# Tuning a nanobody against a CHY-type domain protein

The target is a CHY-type domain-containing protein from Gulosibacter sp. 10, and the binder is a nanobody (VHH).

Target sequence: MGAMNERARRPPRVLGPTIDDETRCVHYHGPTDVIAIKFKCCDEYYPCHRCHEEAAGHPARQWPEREALEPAVLCGRCRRELPVLEYMAVSACPGCGARFNERCSLHYPLYFAFGPETIGGEGSGKINE

Starting nanobody: QVQLQESGGGLVQAGGSLRLSCAASGSTSRINATGWYRQAPGKEREFVAGITRGGITAYADSVKGRFTISRDNDTVYLQMNSLKPEDTAVYYCAALVRRSRGDYRLHRYWGQGTQVTVSS

Computed backbone of the complex, before any changes:
Amino acid sequence: MGAMNERARRPPRVLGPTIDDETRCVHYHGPTDVIAIKFKCCDEYYPCHRCHEEAAGHPARQWPEREALEPAVLCGRCRRELPVLEYMAVSACPGCGARFNERCSLHYPLYFAFGPETIGGEGSGKINE
Amino acid sequence: QVQLQESGGGLVQAGGSLRLSCAASGSTSRINATGWYRQAPGKEREFVAGITRGGITAYADSVKGRFTISRDNDTVYLQMNSLKPEDTAVYYCAALVRRSRGDYRLHRYWGQGTQVTVSS
């Protein structure tokens, strides 16, 4: 085997039962289910909390507020990392435009010890109420 | 690469104000987010405030209402008002950077820190 190139760029791996190359999994596989979350307990990406529960062999741990800038969200389409702060405030990937599932916000407490109210600068996006 | 230079620290009396600056140089177009962190003696470094390229901000609960983060071009500011002795710490700027157009990951770069001392 020639020089297997360390120059090849490699996206972060995603563990768990994915069903396609855009990180959809057996639990969530609609058109907008295109993100993966890095879990604080192991620093590995899984498509969802159920994937982690089933495959990881240890309990999940939340990201604390002091780590709001952690690059712990992965866009499954372009495979670029996003900071948690940015993910909570957007409805589509800033890098490639892939739309994110807005209902994922209902599951933030499974991943993060803080919510969208920690985000300052409430902009023109979604208005509370 | 990206280099970060903090400035604006110093000694101030409680109730006073300081404005910290974090000037970025190098490949600054690849900065995705910038944050301020602080570390007091004997304590862990903690997040204070952050701002993304798109202008989304976040603050630690301990500084909300007193501190404001903002950005003007390649410089990020932390306006610190109503300072308390417990705000005494070394303040560090950090940036999340995509090293090249094809890099999937964000890499964190740190400044050297600037001392803030709030006297009673």

The site spans a loop near the target's N-terminus, the loop from E65 to P71, a strand from R79 to P83, the helix after it and a stretch near the C-terminus. Numbering is sequential along each chain, without an antibody numbering scheme, and residues belong to the nanobody unless assigned to the target.

All structures and binding changes here come from a model's predictions, and none is measured. Each candidate is built on the running best, initially the starting nanobody, and compared with it.

## CDR3 and CDR1

Problem: In CDR3, L96 packs on target L69 and P83. Y104 lies against target R9, R10, P11 and R79 and makes a backbone hydrogen bond with target E81. Before we order L96Y+Y104K, is it predicted to hurt binding?

Solution: Yes, predicted binding suffers badly, and the model cannot place the nanobody with confidence. Tyrosine may be too large for position 96, and lysine may be repelled by the target's arginines, but this candidate cannot separate the two effects.

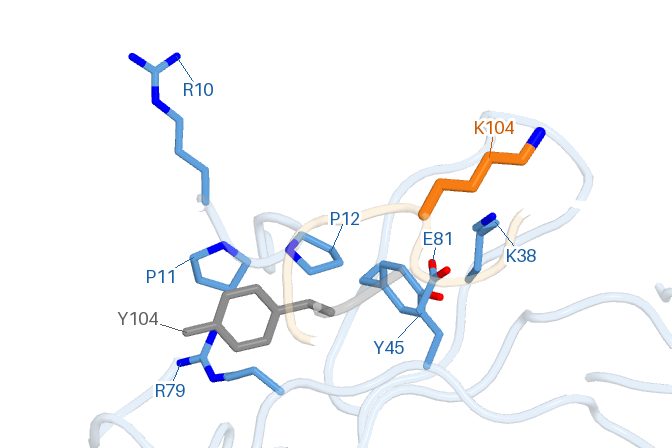
Y104K, overlaid on the earlier pose near target R10, P11, R79 and E81, with the old side chain gray, the new one orange and target residues blue. Here and below, any dashes link polar atoms that lie close in one sampled model; some don't hold up in repeat predictions, and the text doesn't count them.

Problem: G35 in CDR1 only grazes target L69. Can G35V out-bind the running best in the model?

Solution: No, it is predicted to fall far short, with no reliable pose. Glycine has no side chain, so a branched valine may be taking space that the complex needs.

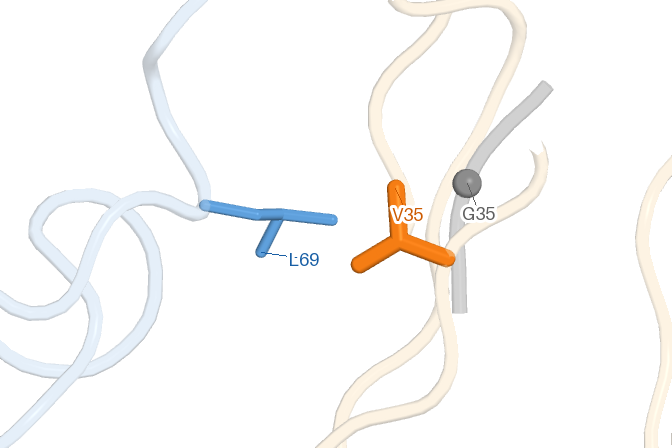
G35V beside target L69.

Problem: Suppose we introduce Y104E in CDR3, replacing the ring that rests on target R9, R10, P11 and R79. What happens to predicted binding?

Solution: It decreases. Glutamate keeps the backbone bond to target E81 and packs on target R79 and R80, but loses the target's N-terminal loop. A negative charge among arginines looks attractive, yet it apparently cannot replace the broad surface of a ring.

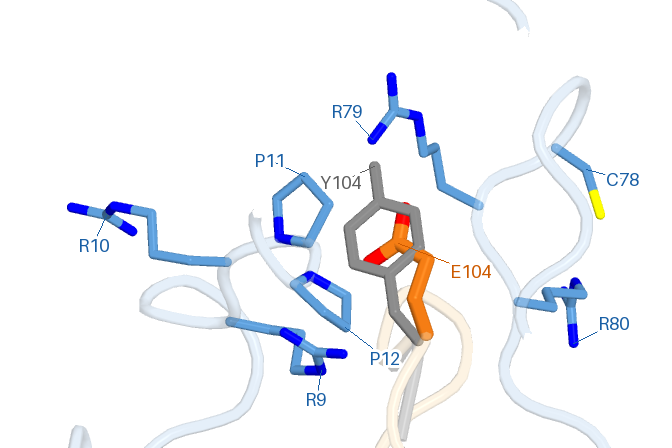
Y104E with target R9 to P12, R79 and R80.

Problem: In CDR1, N32 lightly brushes target P83 and E86, and T34 brushes target L69. What does N32K+T34R do to predicted affinity?

Solution: It lowers it sharply, and no dependable pose emerges. Long, positively charged side chains may be hard to fit beside the target's nonpolar L69 and P83, though either mutation could be responsible.

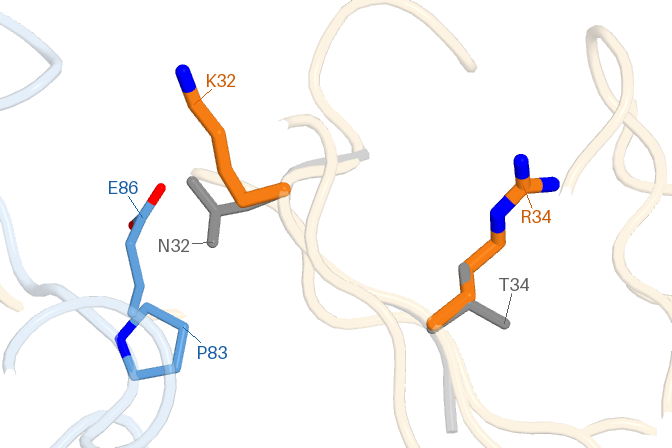
N32K+T34R, overlaid on the earlier pose near target P83 and E86.

Problem: CDR3's L96 sits against target L69 and P83. After L96A, does predicted binding go down?

Solution: Yes, it goes down a long way. Alanine scarcely reaches either residue, and a new contact between framework F47 and target E65 does not compensate. The likely cost is a gap in the hydrophobic packing.

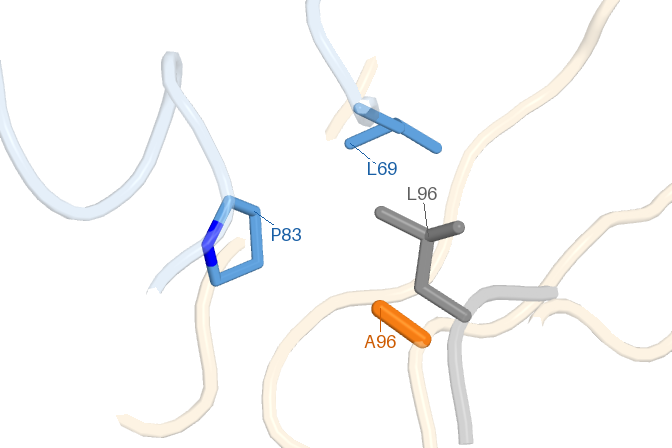
L96A with target L69 and P83.

Problem: R108 in CDR3 forms a salt bridge with target E70. If R108E were the only difference from the running best, would predicted binding remain the same?

Solution: No, it would decrease greatly. Glutamate finds no lasting contact, the pose shifts, and T57 loses its hydrogen bond to the backbone of target G121. Turning an attractive charge pair into a repulsive one probably unsettles the interface.

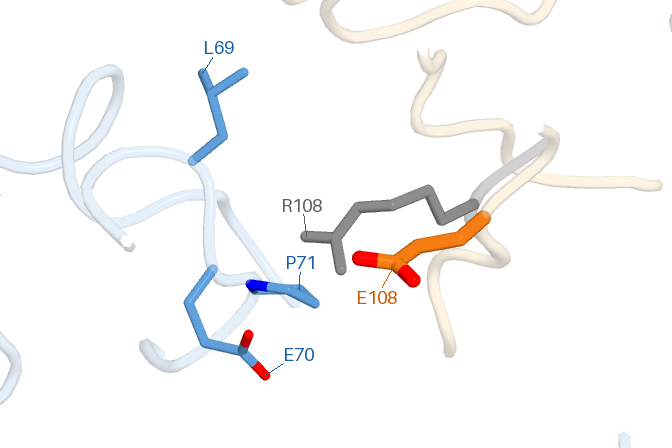
R108E near target L69, E70 and P71.

## CDR2 and the surface around target L69

Problem: A58 in CDR2 packs on L85 in the target's helix. Before A58G goes on the order sheet, does the model expect it to hurt binding?

Solution: Yes, predicted binding suffers severely, and the placement becomes uncertain. Glycine removes the methyl group that meets target L85 and makes the backbone more flexible. Either could matter.

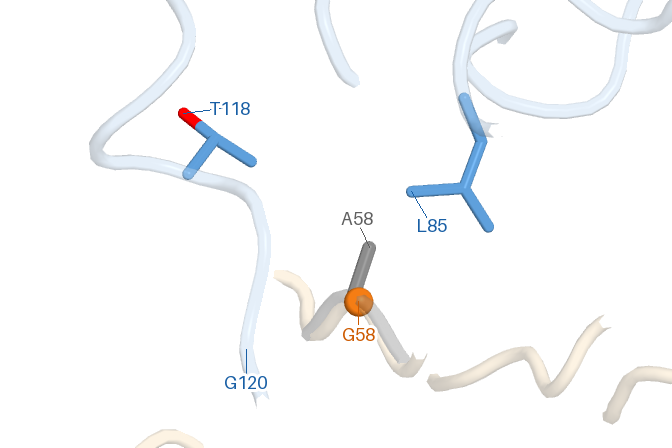
A58G, overlaid on the earlier pose near target L85, T118 and G120.

Problem: CDR1's G35 has only a faint contact with target L69. Is G35Q predicted to out-bind the running best?

Solution: No, it falls well short, without a trustworthy pose. Glutamine is polar and flexible where valine is nonpolar and branched, so their shared result points toward a shortage of room.

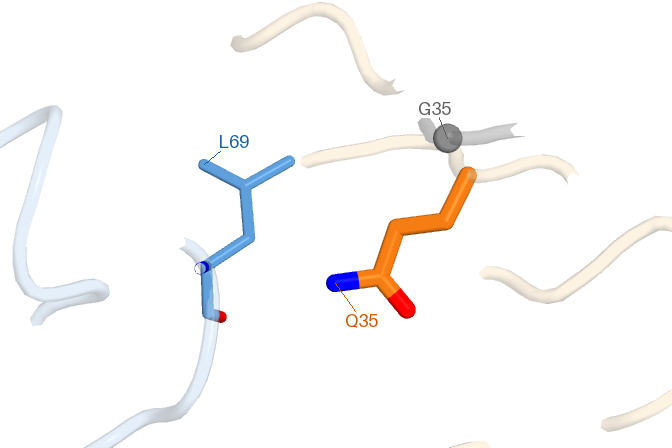
G35Q beside target L69.

Problem: Now we introduce L96V, changing the CDR3 leucine that contacts target L69 and P83. What happens to binding in the model?

Solution: Predicted binding stays about level. Valine still packs on both residues. N32 gains a hydrogen bond to target E86, while F47 loses its packing on target L69 and T57 its bond to target G121. Valine seems large enough to cover a patch that alanine leaves bare. The tie leaves L96 in place.

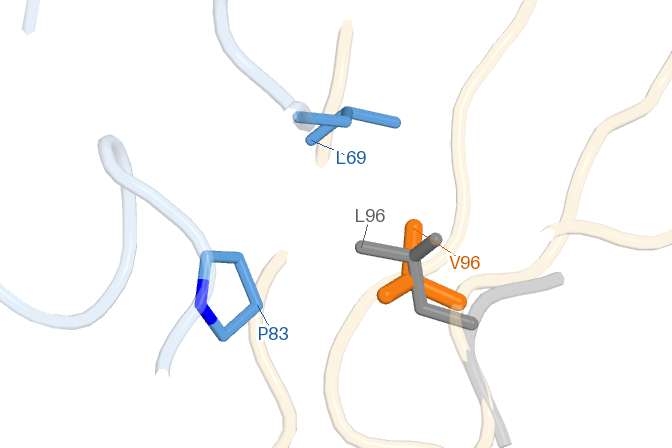
L96V with target L69 and P83.

Problem: G35A adds a methyl group to the CDR1 glycine that skims target L69. What does it do to computed affinity?

Solution: It lowers it steeply, and the model settles on no convincing pose. The faint original contact does not explain this. Even a methyl may crowd the site, or the nanobody may need glycine's backbone freedom here.

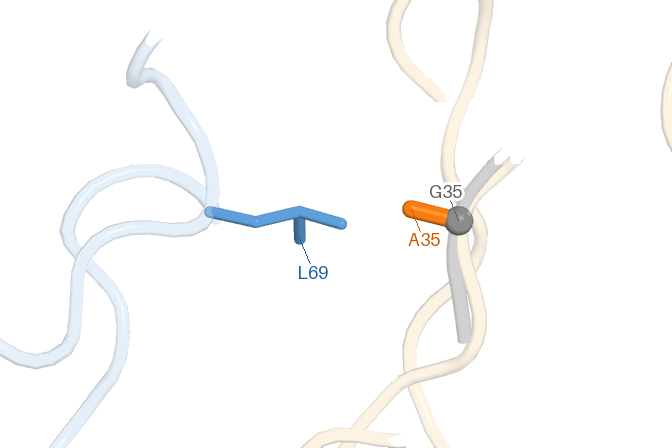
G35A, overlaid on the earlier pose beside target L69.

Problem: T52 in CDR2 packs on target L85 and E86. Does predicted binding go down after T52N?

Solution: Yes, it goes down. Asparagine keeps the contact with target L85 but loses target E86, and T57's bond to target G121 disappears. Threonine's compact, partly nonpolar shape probably fits the helix better than an amide does.

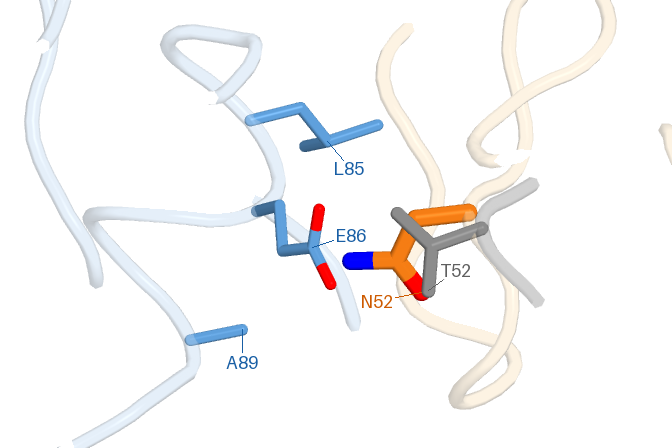
T52N with target L85, E86 and A89.

Problem: If the only change were G35L, at the CDR1 position just touching target L69, would predicted binding remain the same?

Solution: No, it would decrease drastically, with no credible pose. Leucine against leucine is often favorable, but the results for small, large, polar and nonpolar replacements all suggest that this position needs glycine.

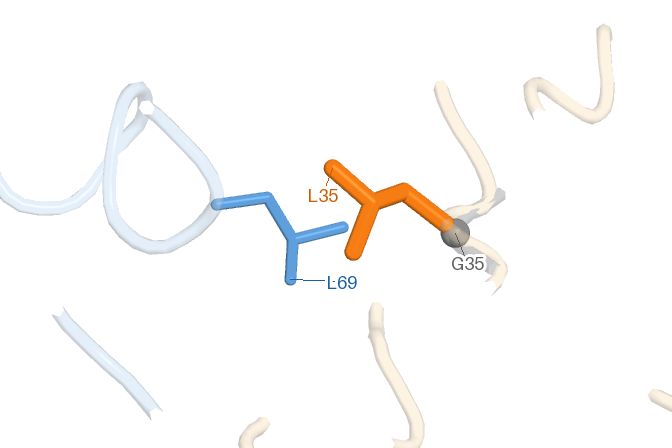
G35L, overlaid on the earlier pose beside target L69.

## CDR3 and the target's N-terminal loop

Problem: R105 in CDR3 packs on target P12 and E81. Before ordering R105Y, should we expect it to hurt binding?

Solution: No, the model says it helps. Tyrosine keeps those contacts, adds packing on target R7 and A8, and hydrogen-bonds to the backbone of target R7 and R10. It probably suits this loop by offering a ring and a hydroxyl while removing positive charge near the target's arginines. T57's bond to target G121 is lost here too, so that bond seems dispensable. R105Y joins the running best.

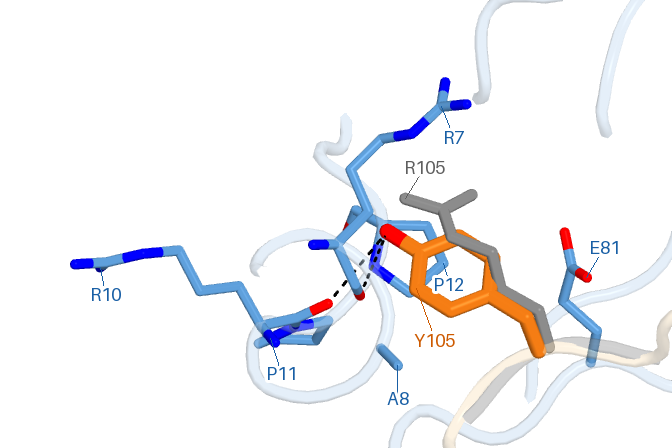
R105Y with target R7, A8, R10, P12 and E81.

Problem: Next door in CDR3, Y104 now covers target R9 through P12 as well as R79. Can Y104T out-bind the running best in the model?

Solution: No, it is predicted to fall short. Like glutamate, threonine keeps the backbone bond to target E81 and packs on target R79 and R80, but lets go of the N-terminal loop. Y105 picks up target P11 while losing target E81, and A58 loses a contact with target I119. A small side chain seems unable to span the target's loop and strand.

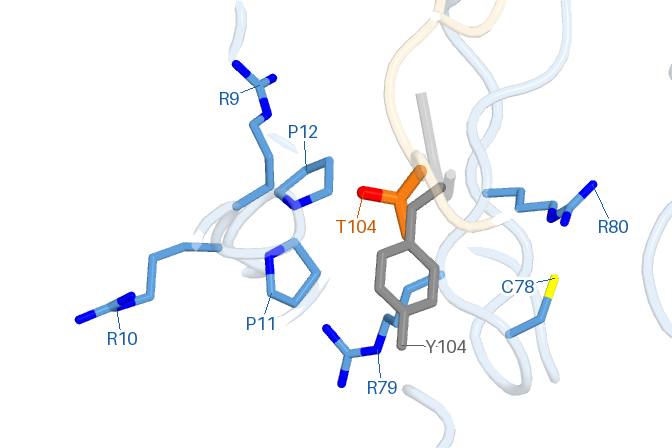
Y104T with target R9 to P12, R79 and R80.

## CDR2 and CDR3 along the target's helix and strand

Problem: In the running best, CDR2's A58 packs on target L85 and I119, while CDR3's V97 has no consistent target contact. What happens to predicted binding with A58L+V97A?

Solution: It increases. Leucine keeps both contacts and also reaches target E65, while A97 stays out of contact. R53 gains a salt bridge with target E86, and I56 gains packing on target I119 and S124. Y105 loses its packing on target E81, and R108 a hydrogen bond to the backbone of target L69. Fuller packing at position 58 is a plausible cause, but V97A could contribute by reshaping CDR3. Both mutations carry forward.

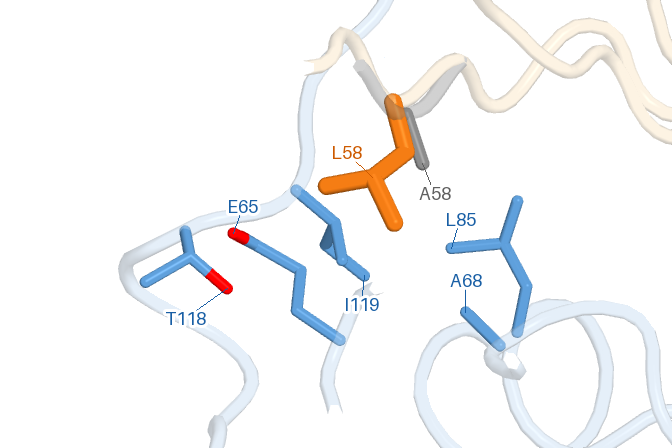
A58L with target E65, L85, T118 and I119.

Problem: CDR3's Y104 rests on target R10, P11, P12 and R79. What does Y104F do to predicted affinity?

Solution: It leaves it essentially unchanged. Phenylalanine keeps the same packing and the backbone bond to target E81, although D103 loses a contact with target E6. Together with the glutamate and threonine results, this suggests that the ring matters and the hydroxyl adds little. The running best keeps Y104.

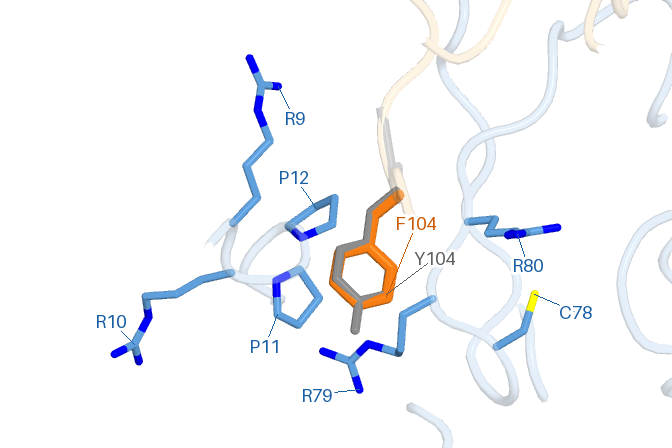
Y104F with target R10, P11, P12 and R79.

Problem: I56 in CDR2 packs on target L85, A89, I119 and S124. After I56A, does predicted binding go down?

Solution: No, it goes up. Alanine gives up that packing but forms a backbone-to-backbone hydrogen bond with target E122. N32 now packs on target E86 and L58 on target F114, while R53's salt bridge with target E86 and D103's contact with target E6 are lost. The smaller side chain may let the target's glycine-rich C-terminal stretch lie closer to the CDR2 backbone. I56A is kept.

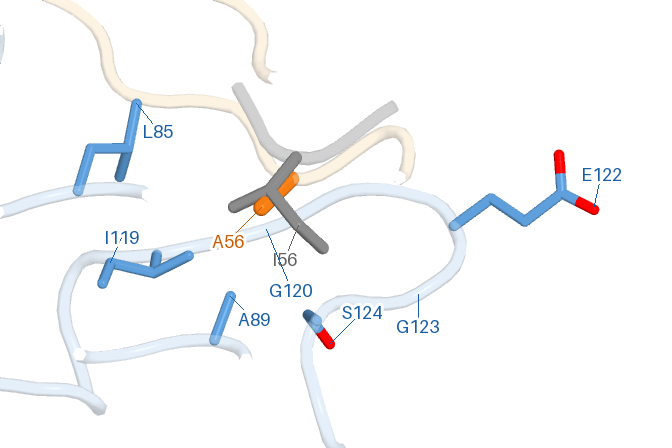
I56A with target L85, A89, I119, E122 and S124.

## The whole interface

The best design overall carries I56A+A58L+V97A+R105Y. It is predicted to bind far better than the starting nanobody, and the model is confident in its interface.

Final nanobody: QVQLQESGGGLVQAGGSLRLSCAASGSTSRINATGWYRQAPGKEREFVAGITRGGATLYADSVKGRFTISRDNDTVYLQMNSLKPEDTAVYYCAALARRSRGDYYLHRYWGQGTQVTVSS

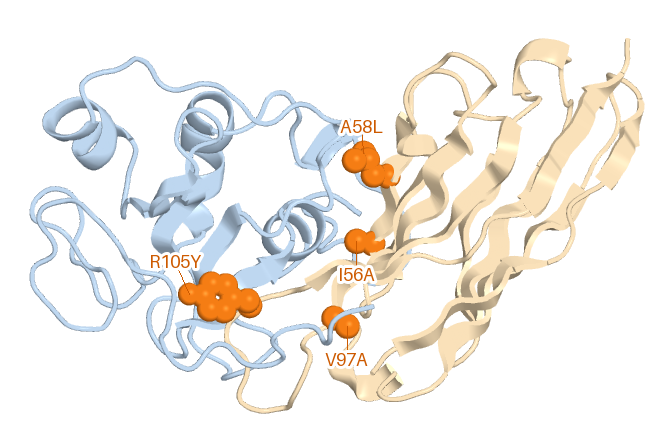
The final complex, with the target pale blue, the nanobody pale orange and side chains that differ from the start as orange spheres.

## What this target wants

In CDR3, the predictions favor aromatic residues against the target's N-terminal loop: tyrosine or phenylalanine at 104 and tyrosine at 105. Position 96 needs a medium hydrophobic side chain, leucine or valine, for target L69 and P83, and R108 supplies a positive partner for target E70. R98, R101 and L106 line the target's strand in the final model, and framework F47 meets target R66 and L69, though none of these was varied.

In CDR2, the predictions favor threonine at 52 against the target's helix and a small alanine at 56, with the backbone of residues 55 to 57 bonding to target G120 and E122. Leucine at 58 packs on target L85 and F114, although its benefit was only seen alongside V97A.

The same predictions argue against replacing G35, shrinking 96 to alanine or 58 to glycine, removing the ring at 104, putting asparagine at 52 or reversing the charge at 108. The pairs L96Y+Y104K and N32K+T34R are also best avoided.